User: The target is a DUF3022 family protein from Burkholderiaceae.

Target sequence: MARPPFLFNDPLREHLARVISDLLPETAHFTDTQTEGGHPALRIDWTVSPFSRRHSKVTLDVVFVDSSLARYAAAPLNERARAEAVLRAYVEAVIGSMEEQYALGKETEPVSEVELGREFA

Starting nanobody: QVQLVETGGGLVQPGGSLRLSCTASGFTFSDDGMNWVRQAPGKGLEWLSRISSDGSYIKYADSVKGRFTISRDNAKNTLYLQMNSLQPDDTAVYFCARDRYDSGGKPLGLASWGQGTQVTVSS

Computed backbone of the complex, before any changes:
């Protein structure tokens, strides 16, 4: 399946995917997407461990709200590094929460989100 | 309104220990997962640990695993971080943060976090 259409290919989101890729298993796939509200997002799909009782494909959308991606794009390299650390910390926290819900046998939704606004950039 | 107040920071020598506390108000503490994060001088934010609402699930970042212990006391609306074997690289402002959830109870990231407490590890 081809990547969902955006008006433009976005190398910034490809870079940010690389920034967080080591937090995710090898099965993870990254795509550019957009929320219904028009916010740019990075979609991540992966498979949870086969040792769990529920074997599921899980989806996380990293959503850049309040023009945060545009501010990141305009920032100098040291401010980009700070923003990337925020991205990593938030994604790591959400993955932990998703893994907790799965480990506790709770119903999982097909898509979870993490929103990054002014705390990111 | 939601408030998270971190205490227990201070100056310690390398190898020392500190126990941080985070007192919560303005929400039902026992309903939410909680996190510790830190921010070192001139460095970015680093996620350290999470604990589920009832304490039954705990995860640590590799950088602190084996040295730090997260816990909570829901009767006191308090989150704790026991920090042992502290090193200069642990110098940072430490923050607690609650999980953010949607109306269906699914994770959305970190919600609010407090003003932080300074931990300085120095000879």
């Amino acid at each position: 399946m081809a990547r969902p259409p955006f008006l433009f290919n976005d190398p910034l989101r490809e870079h940010l995917a690389r920034v967080i890729s080591d937090l995710l298993p090898e099965t993870a796939h990254f795509t550019d997407t957009q929320t219904e509200g028009g916010h740019p997002a990075l979609r991540i799909d992966w498979t949870v461990s086969p040792f769990s009782r529920r074997h599921s494909k899980v989806t996380l959308d990293v959503v850049f709200v309040d023009s945060s991606l545009a501010r990141y794009a305009a920032a100098p390299l040291n401010e980009r590094a700070r923003a990337e650390a925020v991205l990593r910390a938030y994604v790591e926290a959400v993955i932990g929460s998703m893994e907790e819900q799965y480990a506790l046998g709770k119903e999982t939704e097909p898509v979870s989100e993490v929103e990054l606004g002014r705390e990111f950039a | 309104q939601v408030q998270l107040v971190e205490t227990g920071g201070g100056l310690v020598q390398p190898g020392g220990s500190l126990r941080l506390s985070c007192t919560a108000s303005g929400f039902t503490f026992s309903d939410d997962g909680m996190n510790w994060v830190r921010q070192a001088p001139g460095k970015g934010l680093e996620w350290l640990s999470r604990i589920s609402s009832d304490g039954s699930y705990i995860k640590y970042a590799d950088s602190v695993k084996g040295r730090f212990t997260i816990s909570r006391d829901n009767a006191k609306n308090t989150l704790y971080l026991q920090m042992n074997s502290l090193q200069p690289d642990d110098t940072a402002v430490y923050f607690c943060a609650r999980d953010r959830y949607d109306s269906g109870g699914k994770p959305l990231g970190l919600a609010s976090w407090g003003q932080g407490t300074q931990v300085t590890v120095s000879s």

All structures and binding outcomes here are computed predictions, not measurements.

With this nanobody as the parent, what does Y57I/P107Y/L108N do?

Expert: It is predicted to destabilize the complex severely. In the parent, Y57 rests on target E100 and A103, P107 on target S97, and L108 on target E113. The variant has no reliable pose, and no single substitution can be blamed.

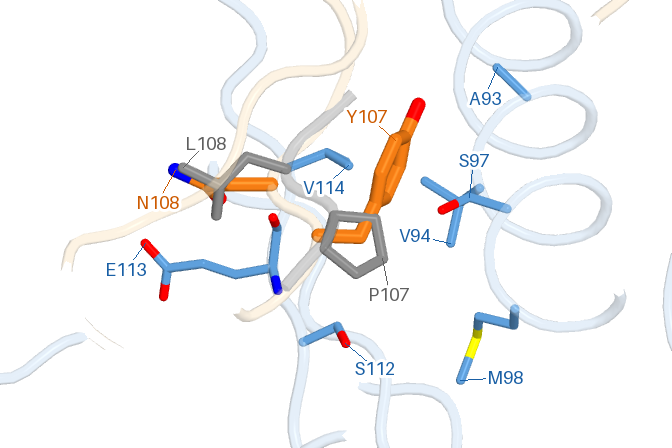
P107Y/L108N near target S97 and E113, with old side chains gray, new ones orange and target residues blue. Only one of the repeated predictions is pictured each time, with dashes for its possible hydrogen bonds; the discussion ignores those that don't recur across predictions.

User: What about L108F?

Expert: Computed binding goes down sharply. The CDR3 leucine lies against E113 on a target strand, whereas the variant cannot be placed with confidence. An aromatic ring may be too bulky here.

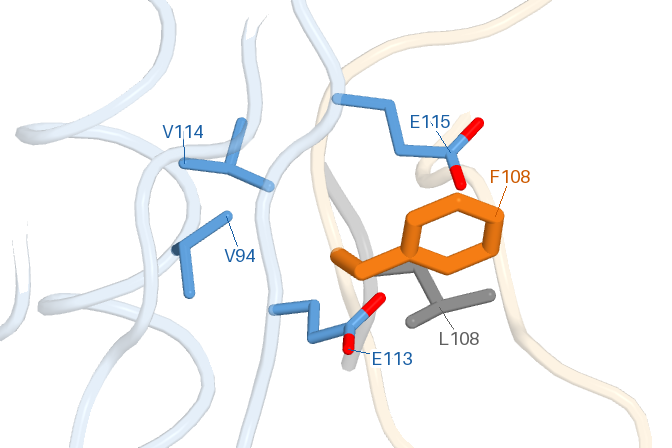
L108F beside target V94, E113 and E115.

User: How does P107A fare?

Expert: It underperforms in silico. The CDR3 proline sits against S97 on the target helix, while alanine only grazes target V94, S97, E113 and V114. Proline probably supplies both a snug fit and a stiffer loop.

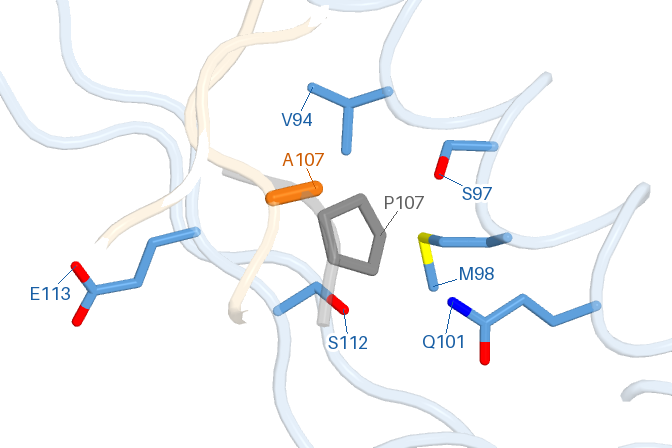
P107A near target V94, S97 and E113.

User: And S52H, in CDR2?

Expert: The modelled interaction gets much weaker. The parent's serine tucks against target E100, and no dependable pose emerges with histidine, suggesting little room for a ring.

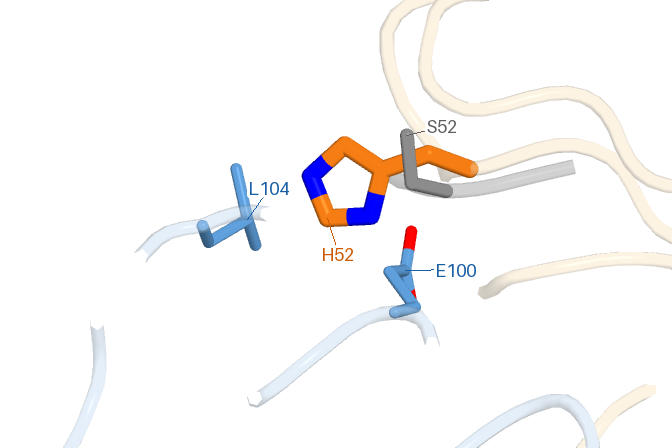
S52H with target E100 and L104.

User: What happens with K59N?

Expert: Computed binding goes down. The CDR2 lysine forms a salt bridge with target E99, but asparagine merely brushes target G96 and E99. Losing both charge and reach likely accounts for the drop.

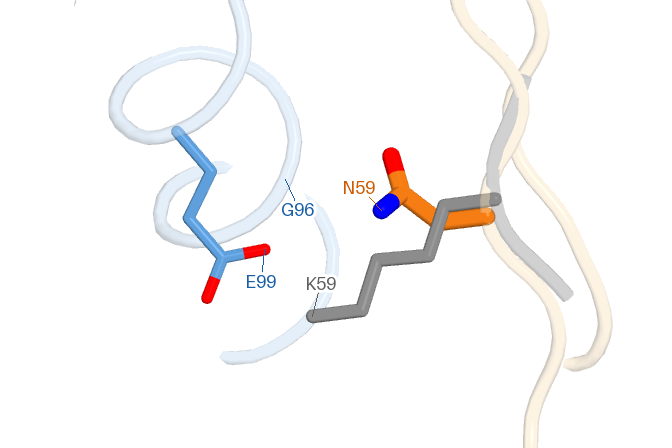
K59N beside target G96 and E99.

User: What does Y57H do?

Expert: It is predicted to be strongly deleterious. The CDR2 tyrosine covers target E100 and A103, and the variant has no trustworthy pose. The smaller, more polar histidine may cover this stretch of helix poorly.

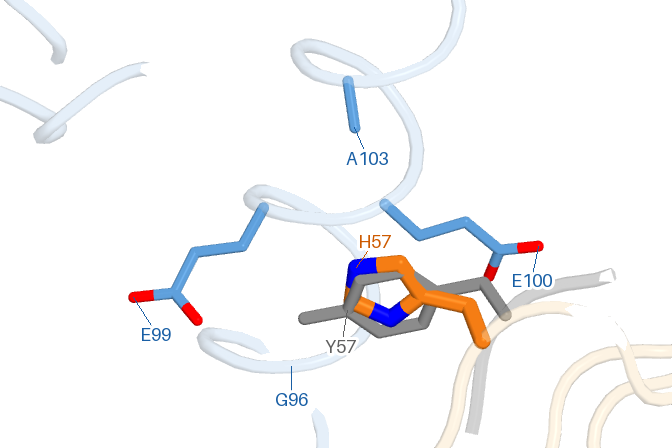
Y57H near target E99, E100 and A103.

User: The next step is R50T/Y57N/P107N. How does it compare?

Expert: It underperforms badly in silico. Threonine cannot reproduce the salt bridge from binder R50 to target E100, and the asparagines replace rings that meet target E100, A103 and S97. The pose is uncertain, and the effects cannot be separated.

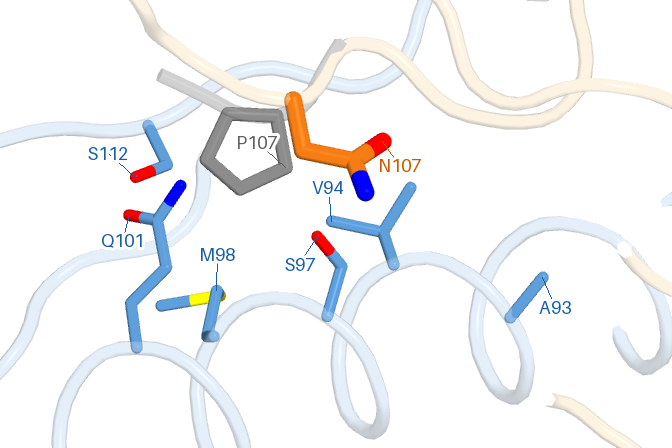
P107N overlaid on the parent's pose, near target V94 and S97.

User: And S52Y/K59R/R100P?

Expert: Computed binding falls steeply. In the parent, S52 meets target E100, K59 pairs with target E99, and R100 skims target E115. No convincing pose remains. Crowding at binder position 52 would fit with S52H, though either other substitution could contribute.

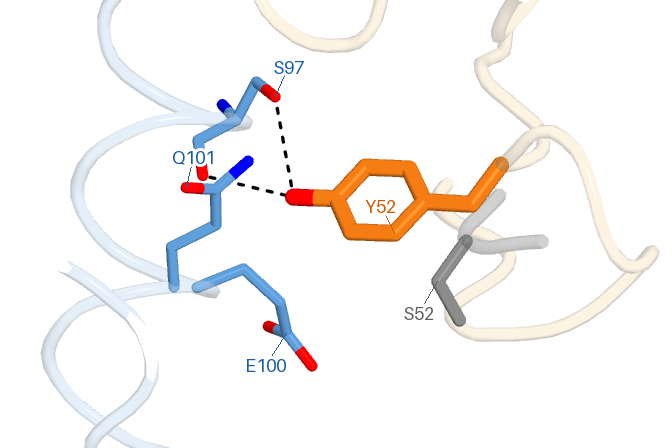
S52Y beside target S97, E100 and Q101.

User: What comes of R50L/Y57N/L108V?

Expert: The modelled interaction becomes far weaker. The binder gives up the charge facing target E100 and the ring over target A103, and shortens the side chain at target E113. Without a reliable pose or separate tests, valine's own effect is unknown.

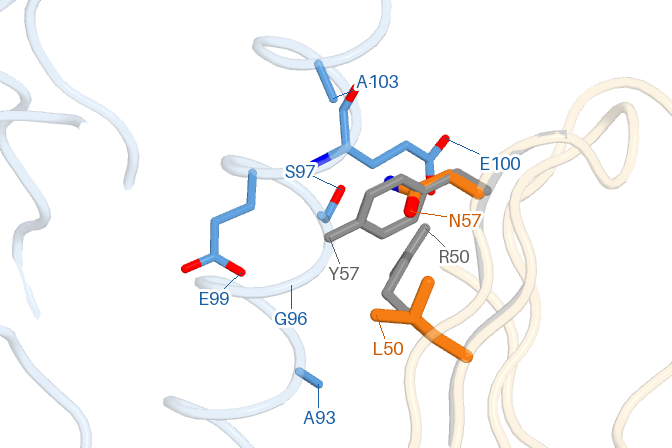
R50L/Y57N laid onto the parent's pose, near target G96, E100 and A103.

User: How about R50K/Y101F/G109S?

Expert: This step is predicted to destabilize the complex greatly. Binder R50 lies along target G96 and S97 while pairing with E100; binder Y101 and G109 make only glancing contact. The variant's placement is unresolved. Lysine keeps the charge but may lack arginine's reach, although the CDR3 substitutions could equally be responsible.

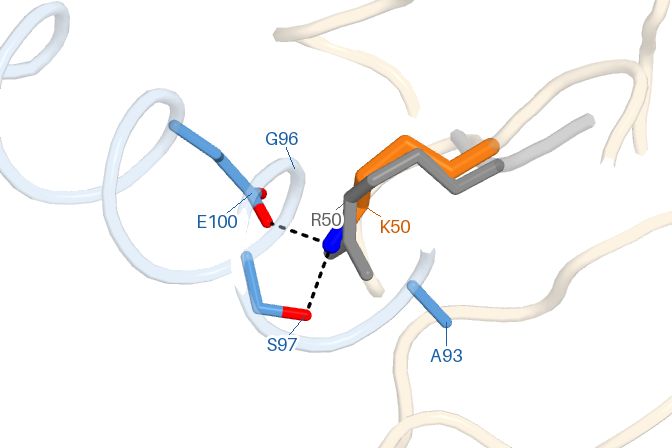
R50K with target G96, S97 and E100.

User: What does G109L do alone?

Expert: It is predicted to be highly deleterious. The parent's glycine lightly touches target V94, E113 and V114, and leucine leaves no credible pose. Tight space, or a loop shape that needs glycine, could explain why so light a contact matters.

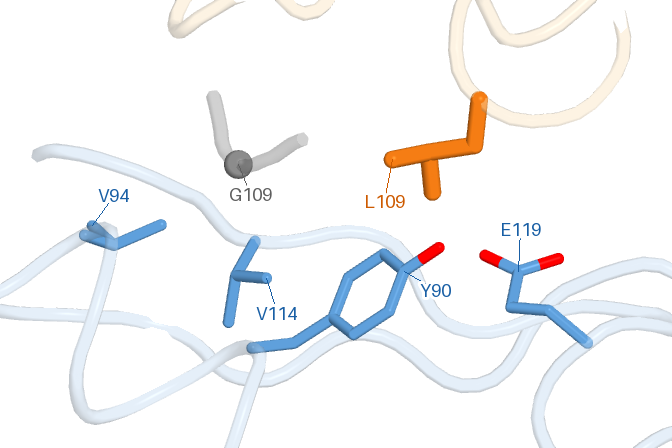
G109L superimposed on the parent's pose, near target Y90, V94 and V114.

User: And R50H?

Expert: Computed binding goes down a long way. The variant cannot be positioned reliably. Histidine is shorter than arginine and mostly neutral, so it probably cannot span target G96 and S97 and keep the salt bridge to E100.

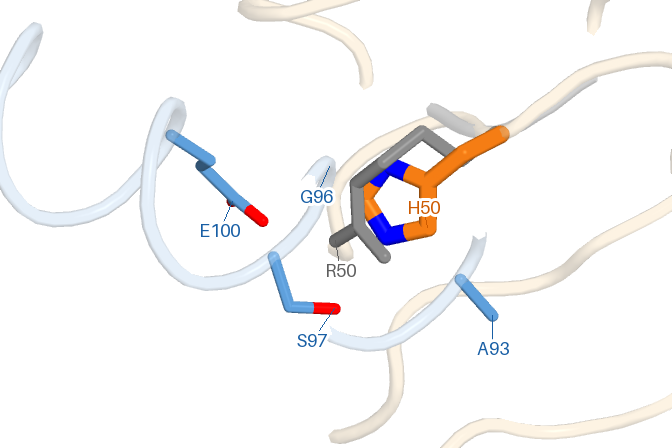
R50H beside target G96, S97 and E100.

User: What is the result of N35G/S53T/Y57D?

Expert: It underperforms by a wide margin in silico. Binder N35 and S53 only graze target A93 and E100, respectively, while aspartate at binder position 57 would trade a ring for negative charge near target E99 and E100. Repulsion is plausible, but the pose is uncertain and the substitutions come together.

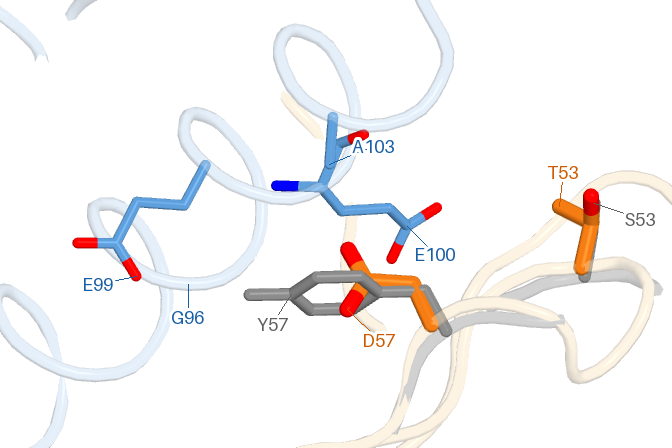
S53T/Y57D overlaid on the parent's pose, near target E99, E100 and A103.

User: How does K106R fare?

Expert: It outperforms the parent, until now the starting nanobody, in silico. The CDR3 lysine hydrogen-bonds to the backbone of target E107 and leans on T108 and E109, whereas arginine keeps only the E109 contact. These contacts do not explain the gain. K106R is carried forward in the new parent.

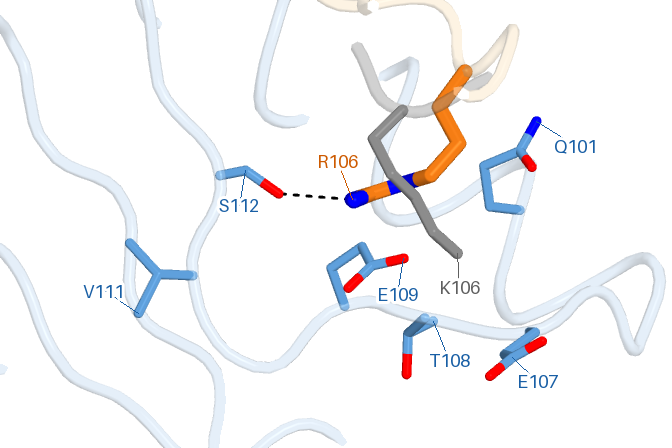
K106R near target E107, T108 and E109.

User: What about L110W on that parent?

Expert: The modelled interaction weakens drastically, so the parent stays. The CDR3 leucine nestles against target Y90 and A93, and tryptophan yields no dependable pose. This hydrophobic patch probably cannot fit so large a side chain.

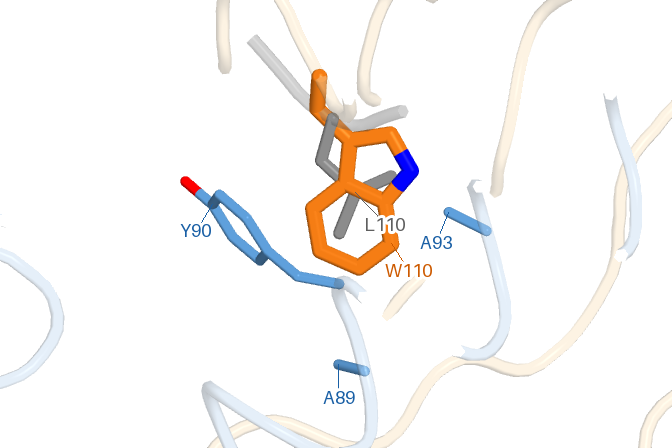
L110W beside target A89, Y90 and A93.

User: And L108I?

Expert: It is predicted to stabilize the complex. In this parent, L108 only skims target V94, E113 and V114. Isoleucine settles against target E113 and E115, and its backbone hydrogen-bonds to that of E115. Elsewhere, binder R100 gains a hydrogen bond to the target E115 backbone and a salt bridge with target E119, and the backbone of binder L110 hydrogen-bonds to target Y90.

Beta-branched residues favor an extended backbone, which may help CDR3 pair with the target strand. L108I joins K106R in the parent.

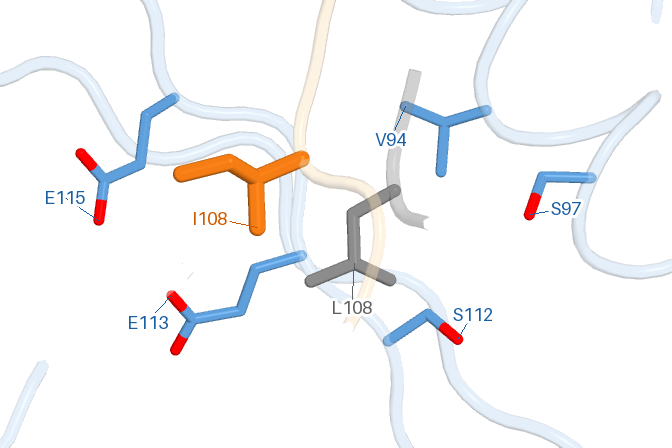
L108I with target V94, E113 and E115.

User: What does Y57F/D102N/A111G do?

Expert: Computed binding goes up, and all three substitutions are kept. Binder F57 covers target E99, E100 and A103 just as Y57 does in this parent, so the hydroxyl seems dispensable. Binder positions 102 and 111 have no lasting target contact before or after.

Binder K59 gains close contact with target E99, and binder L110 with target A89, while binder R100 loses its hydrogen bond to the target E115 backbone. Removing a negative charge may suit this acidic surface, but no substitution can be credited alone.

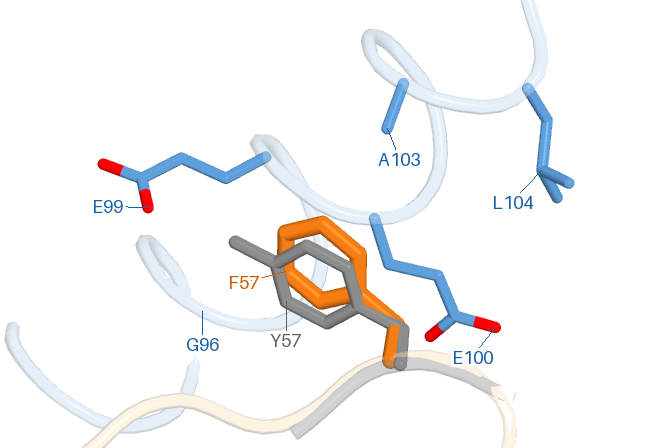
Y57F near target E99, E100 and A103.

User: Which design is best overall, and what does this target want from a binder?

Expert: The best is Y57F/D102N/K106R/L108I/A111G, which far outperforms the start in silico and has a confidently modelled interface.

Final sequence: QVQLVETGGGLVQPGGSLRLSCTASGFTFSDDGMNWVRQAPGKGLEWLSRISSDGSFIKYADSVKGRFTISRDNAKNTLYLQMNSLQPDDTAVYFCARDRYNSGGRPIGLGSWGQGTQVTVSS

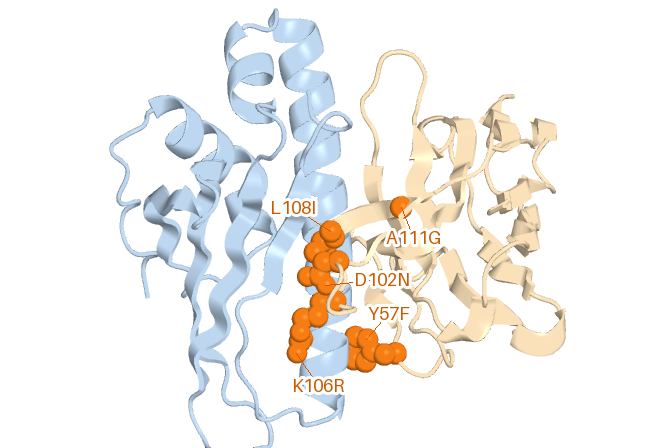
The whole final complex, with the target pale blue, the binder pale orange and side chains that differ from the start as orange spheres.

The predictions favor a binder that covers the target helix with hydrophobic side chains at one end and positive charges at the other. Framework L45 and W47, never varied here, join CDR3 L110 over the patch formed by target A89, Y90 and A93. Binder R50 and K59 pair with target E100 and E99, respectively. Around them, the binder does best with a small serine at 52, a phenylalanine or tyrosine ring at 57, and proline at 107 against target S97.

Along the target strand, the predictions favor binder I108 with its backbone hydrogen bond, and binder R100 forming salt bridges with target E115 and E119. Arginine is preferred to lysine at binder position 106, for unclear reasons.

In the binder, they argue against added bulk at 52, 108, 109 and 110, loss of positive charge at 50 or 59, smaller polar residues at 57, and replacing proline at 107.